A nanobody against the HotDog domain of mouse acyl-coenzyme A thioesterase 10

The starting design was a 123-residue nanobody set against the HotDog ACOT-type domain of mouse mitochondrial acyl-coenzyme A thioesterase 10. Its CDR1 and CDR2 loops met the target's first strand, while CDR3 lay mainly along helices. All structures and outcomes here were computed, and none was tested experimentally.

Target sequence: SYIEVLLPLGTDPELRDKYVTVQNTVRFGRILEDLDSLGVLVCYMHNHNHSTNMSLLSIVTVLVDKIDMCKHSLSPEQDIKFTGHVSWVGNTTMEVKMKMFQLHDDETYWPVLDATFVMVAQDSE

Starting nanobody: EVKLVESGGGLVQPGGSLRLSCAASGGSYNVLYMGWYRQTPGKQRDLVADITRNGGTNYGDSVKGRFTISRDNTKNTVYLQMNSLKPEDTAVYYCARLEVKLFPGHFKLTLYWGQGTQVTVSS

Structure prediction before any mutation:
């Protein structure tokens, strides 16, 4: 299932403080954590939308197959948009394709990053 | 705080039609879906229909082909068009809205409910 999630760096200063350094740069490590979380969310919503019995499954990233950057720096004060969808389903694995965009001065979202993660569903601990 | 206000319920004869509306106020930009559930006394809430942010729809088996969910983004409102109503469609219909908030390294899902609107299909 297709997911679209906004990270409102431009309008939520409390949230922005978690992502931006005192030198006014975006902490890319935080973005990677969000891509991992988004991958889990995409898989969860995919399973929900296909009418599967939704037990508490642990979904973890097994492999980061590819991350392509279209722009090396992120603006600390412009909203970020994430998109994600399941592109392939195996027995216990799912491939998740994710994209990241940032709001530009013309009020449109420009691509910044493409990512492909492989996720595994496994029983809780 | 998110508020969901349902309208459009009422009494209708079998074979008739109703249109439910759910207007949302407040909340975050990050809506995964909005939709409708229904409940009869003593039973769990059953999915009727939902619609995702990008327009994808999902329907319960008993309502496919008879009910249509849609939304108006300018009014932050979701609609349920119910046609060919049957007595077994009698229930309280609840609007639902699933929001997500990202934190670095995790996410939080919040499911909001309206107060419900009664639909009664009886001759």
């Amino acid at each position: 299932s297709y997911i679209e999630v906004l990270l409102p760096l431009g309008t939520d200063p409390e949230l922005r403080d978690k992502y931006v350094t005192v030198q006014n740069t975006v902490r890319f490590g935080r973005i990677l954590e969000d891509l991992d979380s988004l991958g889990v969310l995409v898989c969860y919503m995919h399973n929900h939308n296909h009418s599967t019995n939704m037990s508490l499954l642990s979904i973890v990233t097994v492999l980061v197959d590819k991350i392509d950057m279209c722009k090396h720096s992120l603006s600390p004060e412009q909203d970020i948009k994430f998109t994600g969808h399941v592109s392939w389903v195996g027995n216990t694995t799912m491939e998740v394709k994710m994209k990241m965009f940032q709001l530009h001065d013309d009020e449109t979202y420009w691509p910044v990053l493409d990512a492909t993660f492989v996720m595994v569903a496994q029983d809780s601990e | 705080e998110v508020k969901l206000v349902e309208s459009g319920g009422g009494l209708v004869q079998p074979g008739g039609s109703l249109r439910l509306s759910c207007a949302a106020s407040g909340g975050s930009y990050n809506v995964l879906y909005m939709g409708w559930y229904r409940q009869t006394p003593g039973k769990q809430r059953d999915l009727v229909a939902d619609i995702t942010r990008n327009g994808g729809t999902n329907y319960g088996d008993s309502v496919k082909g008879r009910f249509t969910i849609s939304r108006d983004n300018t009014k932050n409102t979701v609609y349920l068009q119910m046609n060919s109503l049957k007595p077994e469609d009698t229930a309280v219909y609840y609007c639902a809205r699933l929001e997500v908030k990202l934190f670095p390294g995790h996410f939080k899902l919040t499911l909001y409910w309206g107060q419900g609107t009664q639909v009664t299909v009886s001759s």

Numbering runs sequentially along each chain, without an antibody scheme. The binder's Asn30 hydrogen-bonded to the backbone of target Leu6, and its Leu32, Val100 and Phe107 gathered around target Leu41. Each mutant was built on, and compared with, the best nanobody so far, called the working design.

The first mutant was Tyr33→Phe/Pro104→Val. The tyrosine had rested on target Met45, and the proline against target Lys18, Tyr19 and Arg30. It ranked far worse, with no reliable placement on the target. A branched valine may have suited the CDR3 turn poorly.

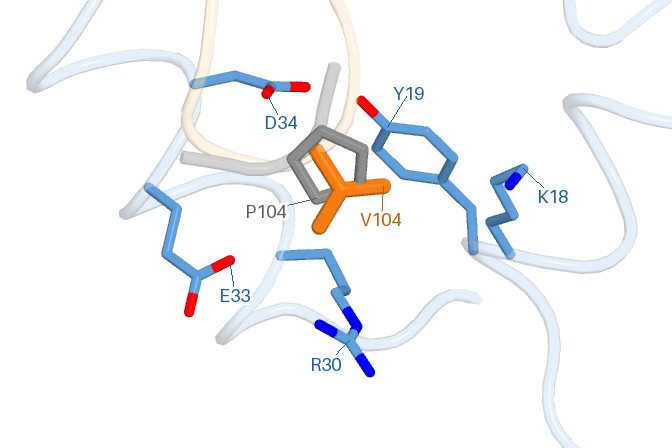
Pro104→Val near target Lys18, Tyr19 and Arg30, with the old side chain gray, the new one orange and target residues blue. Dashes in these pictures mark polar contacts in a single prediction; the text goes by what most predictions agree on, which may be fewer bonds.

Tyr29→Pro/Phe107→Tyr altered rings that lay on target Leu6 and on target Ser37, Val40 and Leu41, respectively. The pair was predicted to diminish binding slightly. The new tyrosine kept the same neighbors, but proline only grazed Leu6, and the salt bridge from binder Arg53 to target Glu4 disappeared. Either loss could have contributed.

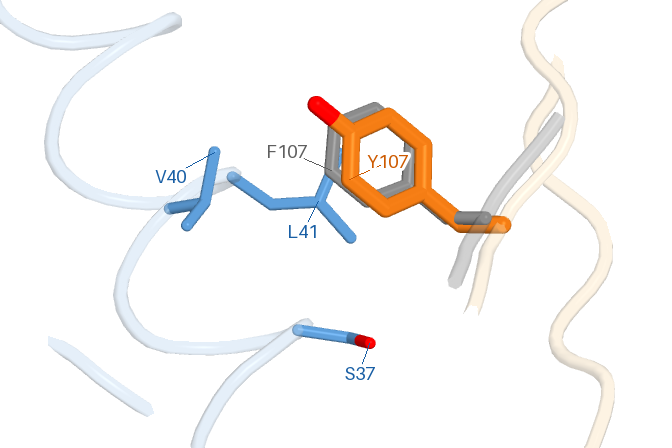
Phe107→Tyr beside target Ser37, Val40 and Leu41.

Tyr29→Trp/Phe103→Lys/Phe107→Lys changed those same rings and another that skimmed target Lys18, Tyr19 and Asp34. This mutant was expected to be a far weaker binder and had no dependable pose. Placing charged lysine against target Val40 and Leu41 was probably costly.

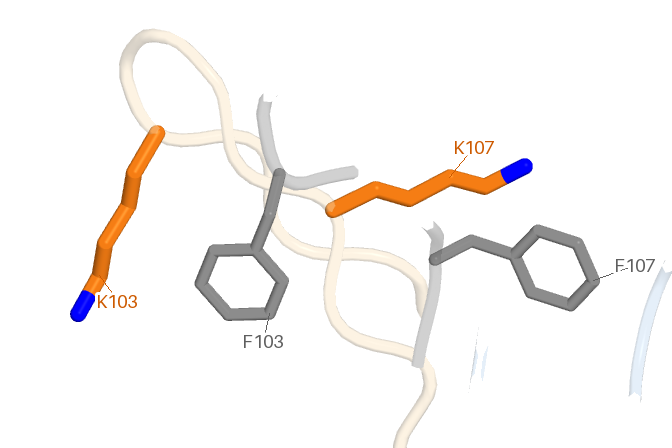
Phe107→Lys and Phe103→Lys, with the old binder overlaid on the new pose and no target residue close enough to draw.

In Arg53→Tyr/Phe103→Asn/His106→Leu, the arginine had paired with target Glu4, the phenylalanine had made only light contact, and the histidine had formed a backbone hydrogen bond with target Ser37. The combination was computed to be highly unfavorable. Its placement was uncertain, leaving the cause unclear, although tyrosine could not have preserved the salt bridge.

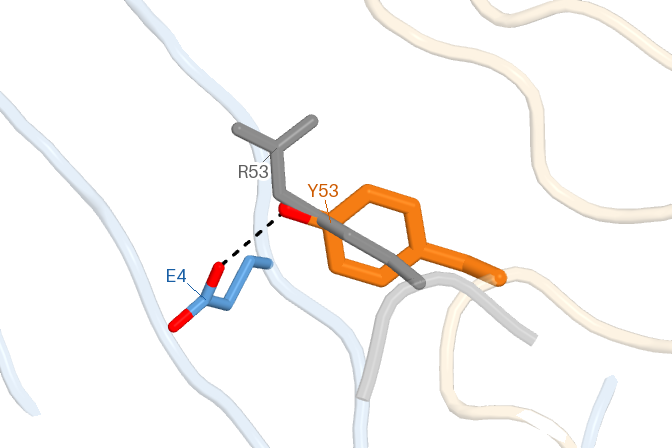
Arg53→Tyr beside target Glu4.

Arg53→Lys/His106→Thr again replaced the partners of target Glu4 and Ser37. It ranked slightly worse. Threonine kept the backbone bond, but lysine scarcely reached Glu4, suggesting that positive charge alone did not reproduce arginine's longer, forked side chain.

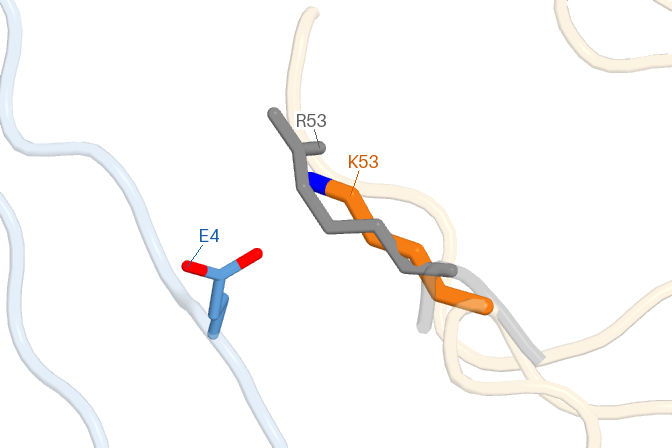
Arg53→Lys beside target Glu4.

Gly56→Glu/Val100→Ala changed a glycine with no consistent partner and a valine nestled against target Val5 and Leu41. A weaker binder was expected, and no trustworthy pose emerged. Alanine was probably too small to fill the valine's hydrophobic space.

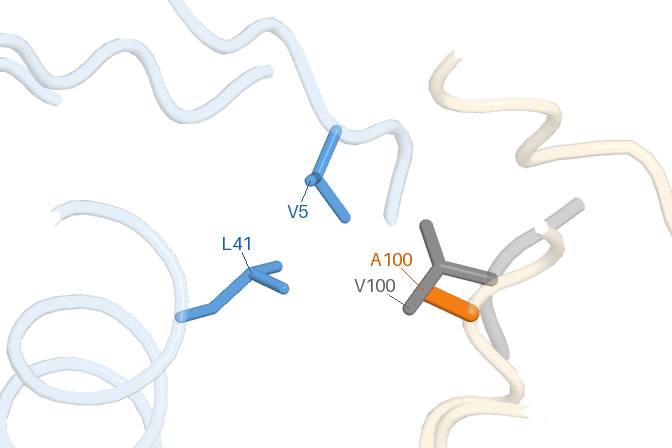
Val100→Ala beside target Val5 and Leu41.

Val100→Ser/Gly105→Leu replaced that valine again, along with a glycine joined to target Ser37 by a backbone hydrogen bond. The mutant ranked far worse and could not be placed reliably. Serine may have sacrificed hydrophobic contact, while leucine may have crowded the turn.

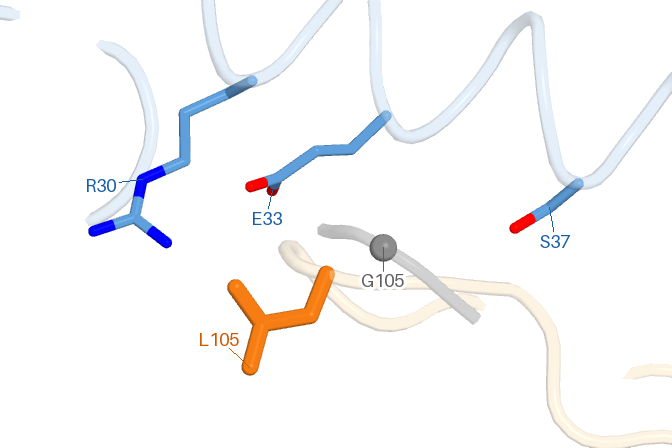
Gly105→Leu near target Arg30, Glu33 and Ser37.

Gly56→Glu/His106→Gly changed the unengaged CDR2 glycine and the histidine bonded to target Ser37. It was predicted to boost binding and became the working design. Both new residues touched the target only lightly. However, binder Tyr33 and Asp50 engaged target His48, and binder Gly105 switched its backbone bond from target Ser37 to Glu33. A more flexible CDR3 may have settled better, despite the loss of the salt bridge to target Glu4.

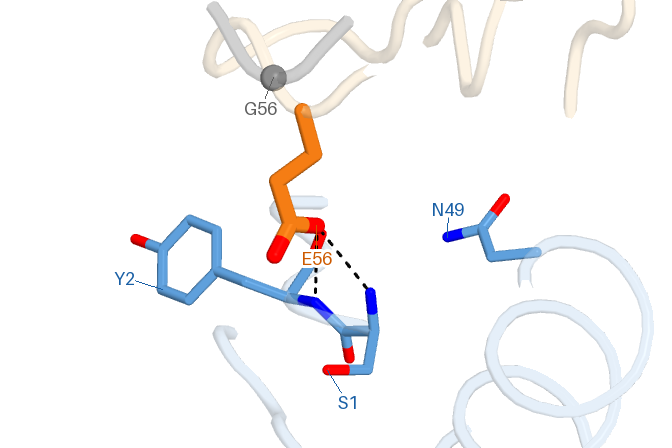
Gly56→Glu near target Ser1, Tyr2 and Asn49.

In Tyr33→Phe/Asn54→Gly, the tyrosine had lain against target Met45 and His48, and the asparagine against target Tyr2. This mutant ranked worse, with no clear pose. Removing the asparagine side chain may have loosened the hold of CDR2.

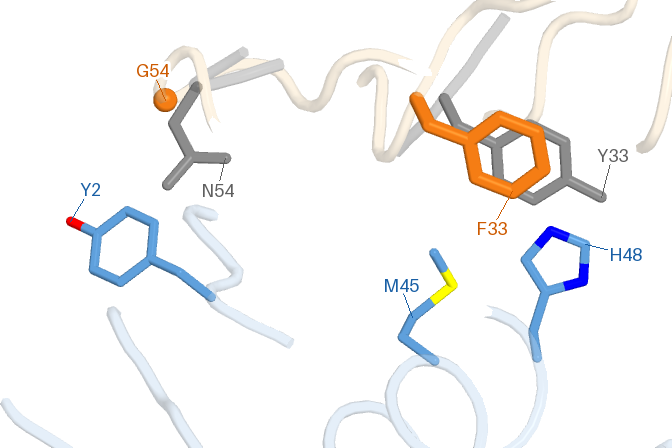
Tyr33→Phe and Asn54→Gly with target Tyr2, Met45 and His48.

Tyr29→Phe/Phe103→Tyr removed a hydroxyl from the ring on target Leu6 and added one to the ring brushing target Leu15, Tyr19 and Asp34. Predicted binding was essentially unchanged, and neither mutation was kept. Binder Phe29 still covered Leu6, so that contact apparently needed no hydroxyl. Binder Tyr103 gained a backbone bond to target Tyr19, while Leu109 lost its packing against target Tyr44.

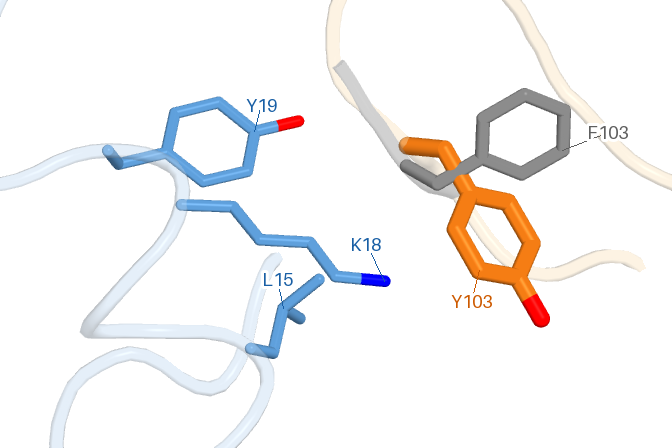
Phe103→Tyr near target Leu15, Lys18 and Tyr19.

Tyr33→Phe/Phe103→Tyr/Pro104→Gly altered the ring on target Met45 and His48 and two CDR3 residues facing target Tyr19. It ranked about the same, so the working design stayed. Binder Phe33 kept both partners, while backbone bonds linked Tyr103 to target Lys18 and Gly104 to target Tyr19 and Arg30. Lost packing on target Leu41 and Tyr44 may have offset these gains.

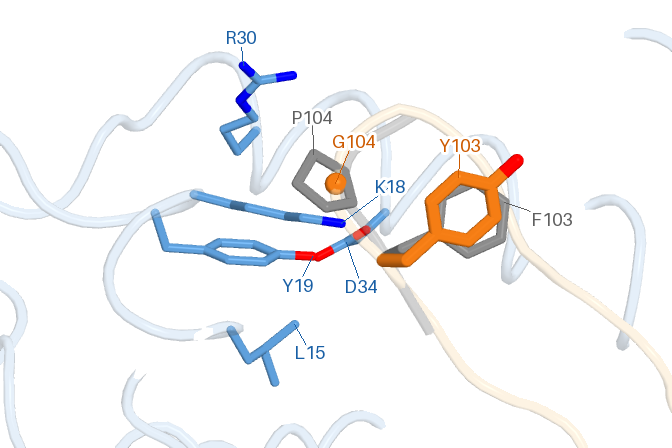
Pro104→Gly and Phe103→Tyr near target Lys18, Tyr19 and Arg30.

Tyr33→Phe/Leu98→Met/Pro104→Gly repeated two of those mutations and replaced a leucine that grazed target Tyr44 and Met45. The set was computed to be favorable and was carried forward. Binder Gly104 made backbone bonds to target Tyr19 and Asp34, plausibly helped by the flexibility and backbone NH that proline lacks. The methionine only brushed Tyr44, so its contacts did not explain the advantage over the previous mutant.

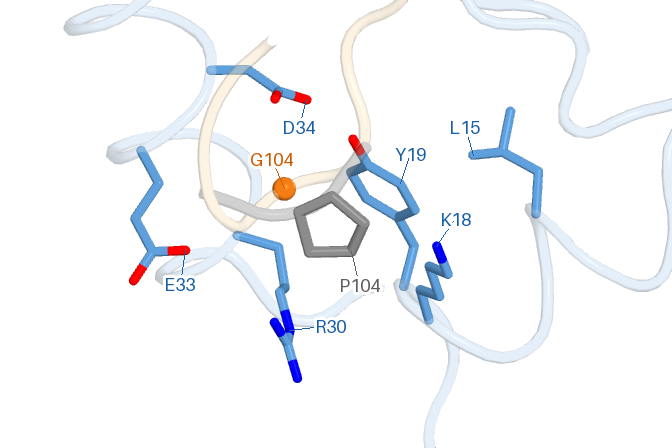
Pro104→Gly near target Tyr19, Arg30 and Asp34.

Asn30→Tyr/Gly104→Glu/Phe107→Ser replaced the asparagine bonded to target Leu6, the glycine bonded to target Tyr19 and Asp34, and the ring over target Leu41. It was predicted to diminish binding sharply, and its position was unresolved. Lost strand bonding, repulsion from Asp34 and lost aromatic packing were all plausible causes.

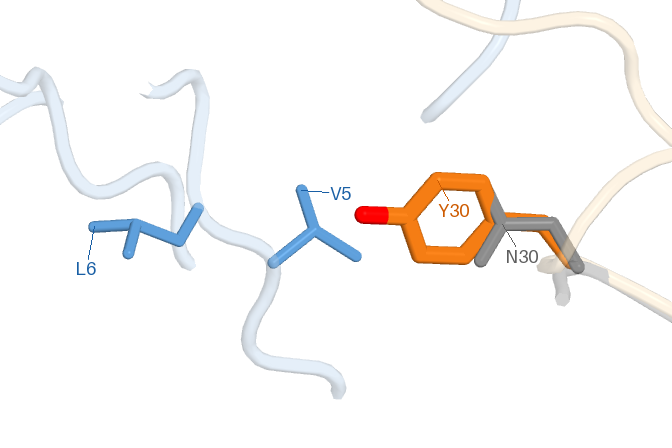
Asn30→Tyr near target Val5 and Leu6, with the old binder overlaid on the new pose.

Tyr29→Phe/Arg53→Ser/Met98→Leu changed the ring on target Leu6 and residues lightly touching target Glu4 and Tyr44. The mutant ranked worse. Phenylalanine still covered Leu6, but the new serine and leucine found no lasting partners. Binder Phe33 also lost its packing on target Met45 and His48, which may explain the decline.

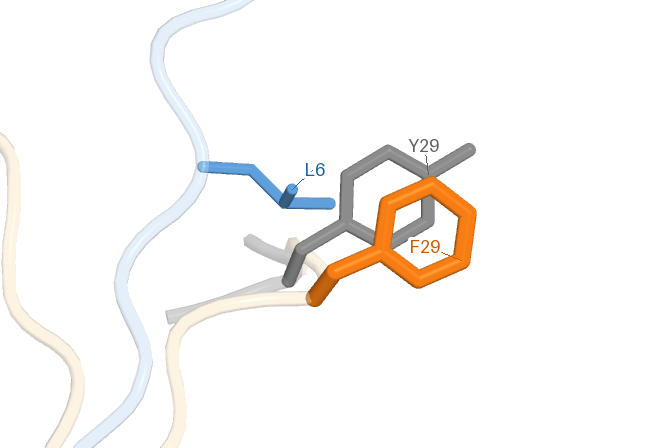
Tyr29→Phe beside target Leu6.

In Phe103→Tyr/Leu109→Pro, the phenylalanine had skimmed target Leu15, Lys18, Tyr19 and Asp34, and the leucine had just reached target Leu41. This mutant was expected to be a stronger binder and became the working design. The nanobody shifted: its Pro109 pressed against Leu41, its Leu102 moved onto target Leu7 and Leu15, and its Asn54 bonded to the backbone of target Tyr2. The tyrosine made little contact, so proline may have reshaped the loop, though neither mutation was tested alone.

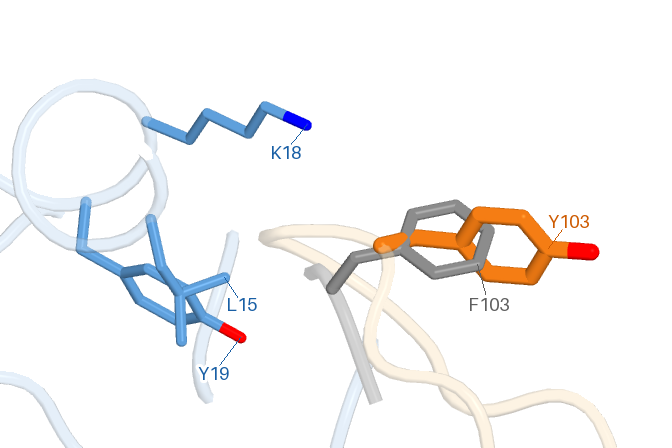
Phe103→Tyr beside target Leu15, Lys18 and Tyr19.

Tyr29→Met/Gly106→Asn replaced the ring on target Leu6 and a glycine that now made a backbone bond to target Asp34. It ranked far worse and lacked a convincing pose. The turn may have had little room for a side chain, although losing the ring could also have mattered.

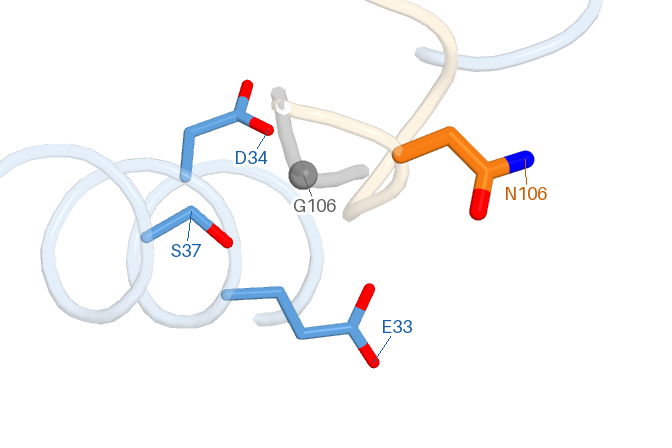
Gly106→Asn near target Glu33, Asp34 and Ser37.

Arg53→Ser/Val100→Ala shortened the arginine grazing target Glu4 and the valine resting on target Leu41. The pair was computed to be strongly unfavorable. Serine had no stable partner, alanine hardly reached target Val5 and Leu41, and the nanobody moved. New CDR2 contacts apparently could not make up for a looser CDR3.

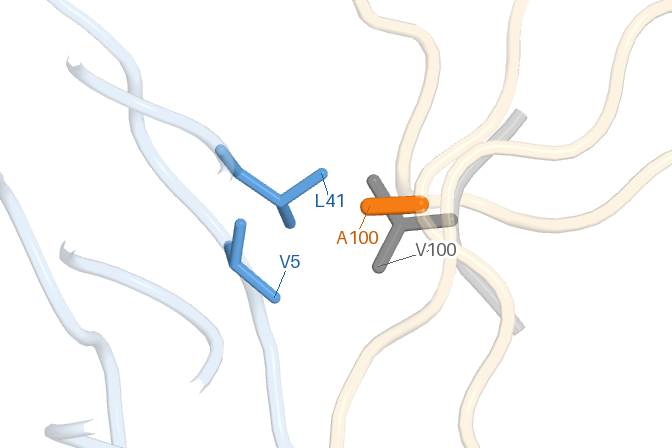
Val100→Ala near target Val5 and Leu41.

Phe33→Tyr/Asn54→Gly/Gly104→Val changed the ring on target Met45 and His50, the asparagine bonded to target Tyr2, and a glycine lightly touching the region around target Tyr19. A far weaker binder was expected. In a shifted pose, tyrosine met target Met45 and His48, glycine lost Tyr2, and valine only grazed target Arg30. Binder Gly105 and Gly106 lost their backbone bonds, suggesting that valine distorted the turn.

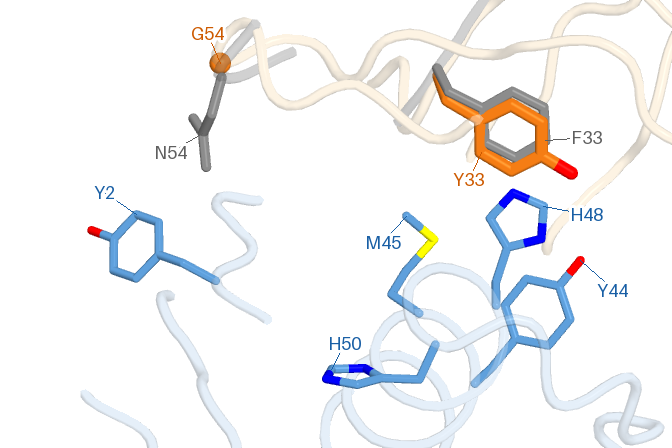
Phe33→Tyr and Asn54→Gly with target Tyr2, Met45, His48 and His50.

The best design overall carried Tyr33→Phe/Gly56→Glu/Leu98→Met/Phe103→Tyr/Pro104→Gly/His106→Gly/Leu109→Pro. It ranked far better than the start, although its interface was predicted with only moderate confidence.

Final nanobody: EVKLVESGGGLVQPGGSLRLSCAASGGSYNVLFMGWYRQTPGKQRDLVADITRNGETNYGDSVKGRFTISRDNTKNTVYLQMNSLKPEDTAVYYCARMEVKLYGGGFKPTLYWGQGTQVTVSS

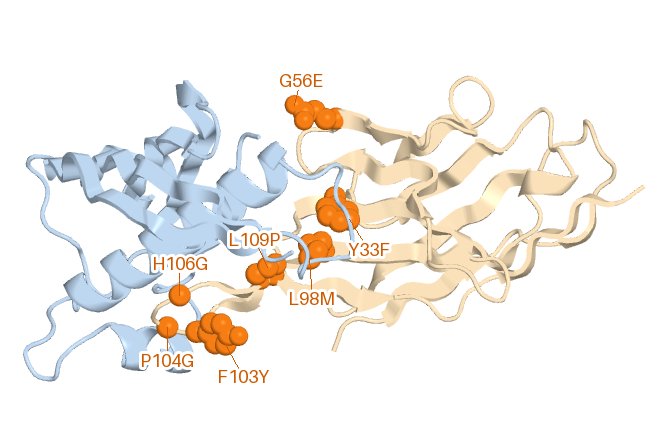
The final complex, with the target pale blue, the binder pale orange and side chains that differ from the start as orange spheres.

The predictions favored hydrophobic cover for the target helix bearing Leu41 and Met45, supplied by binder Leu32, Phe33, Val100 and Pro109, with an aromatic ring at binder position 107 nearby. They also favored glycines at binder positions 104 to 106, whose backbone could approach target Tyr19 and Asp34. Along the target's first strand, the preferred binder kept an aromatic ring at 29, hydrogen-bonding asparagines at 30 and 54, and leucine at 102. Its Tyr37, Asp50, Leu111 and Trp113 met the target loop containing His50 and Thr52.

The predictions disfavored binders with alanine or serine at 100, lysine or serine at 107, valine or glutamate at 104, larger residues in place of the glycines at 105 and 106, glycine at 54, or a replacement for Arg53. Because mutations always came in groups, each of these preferences remained an inference.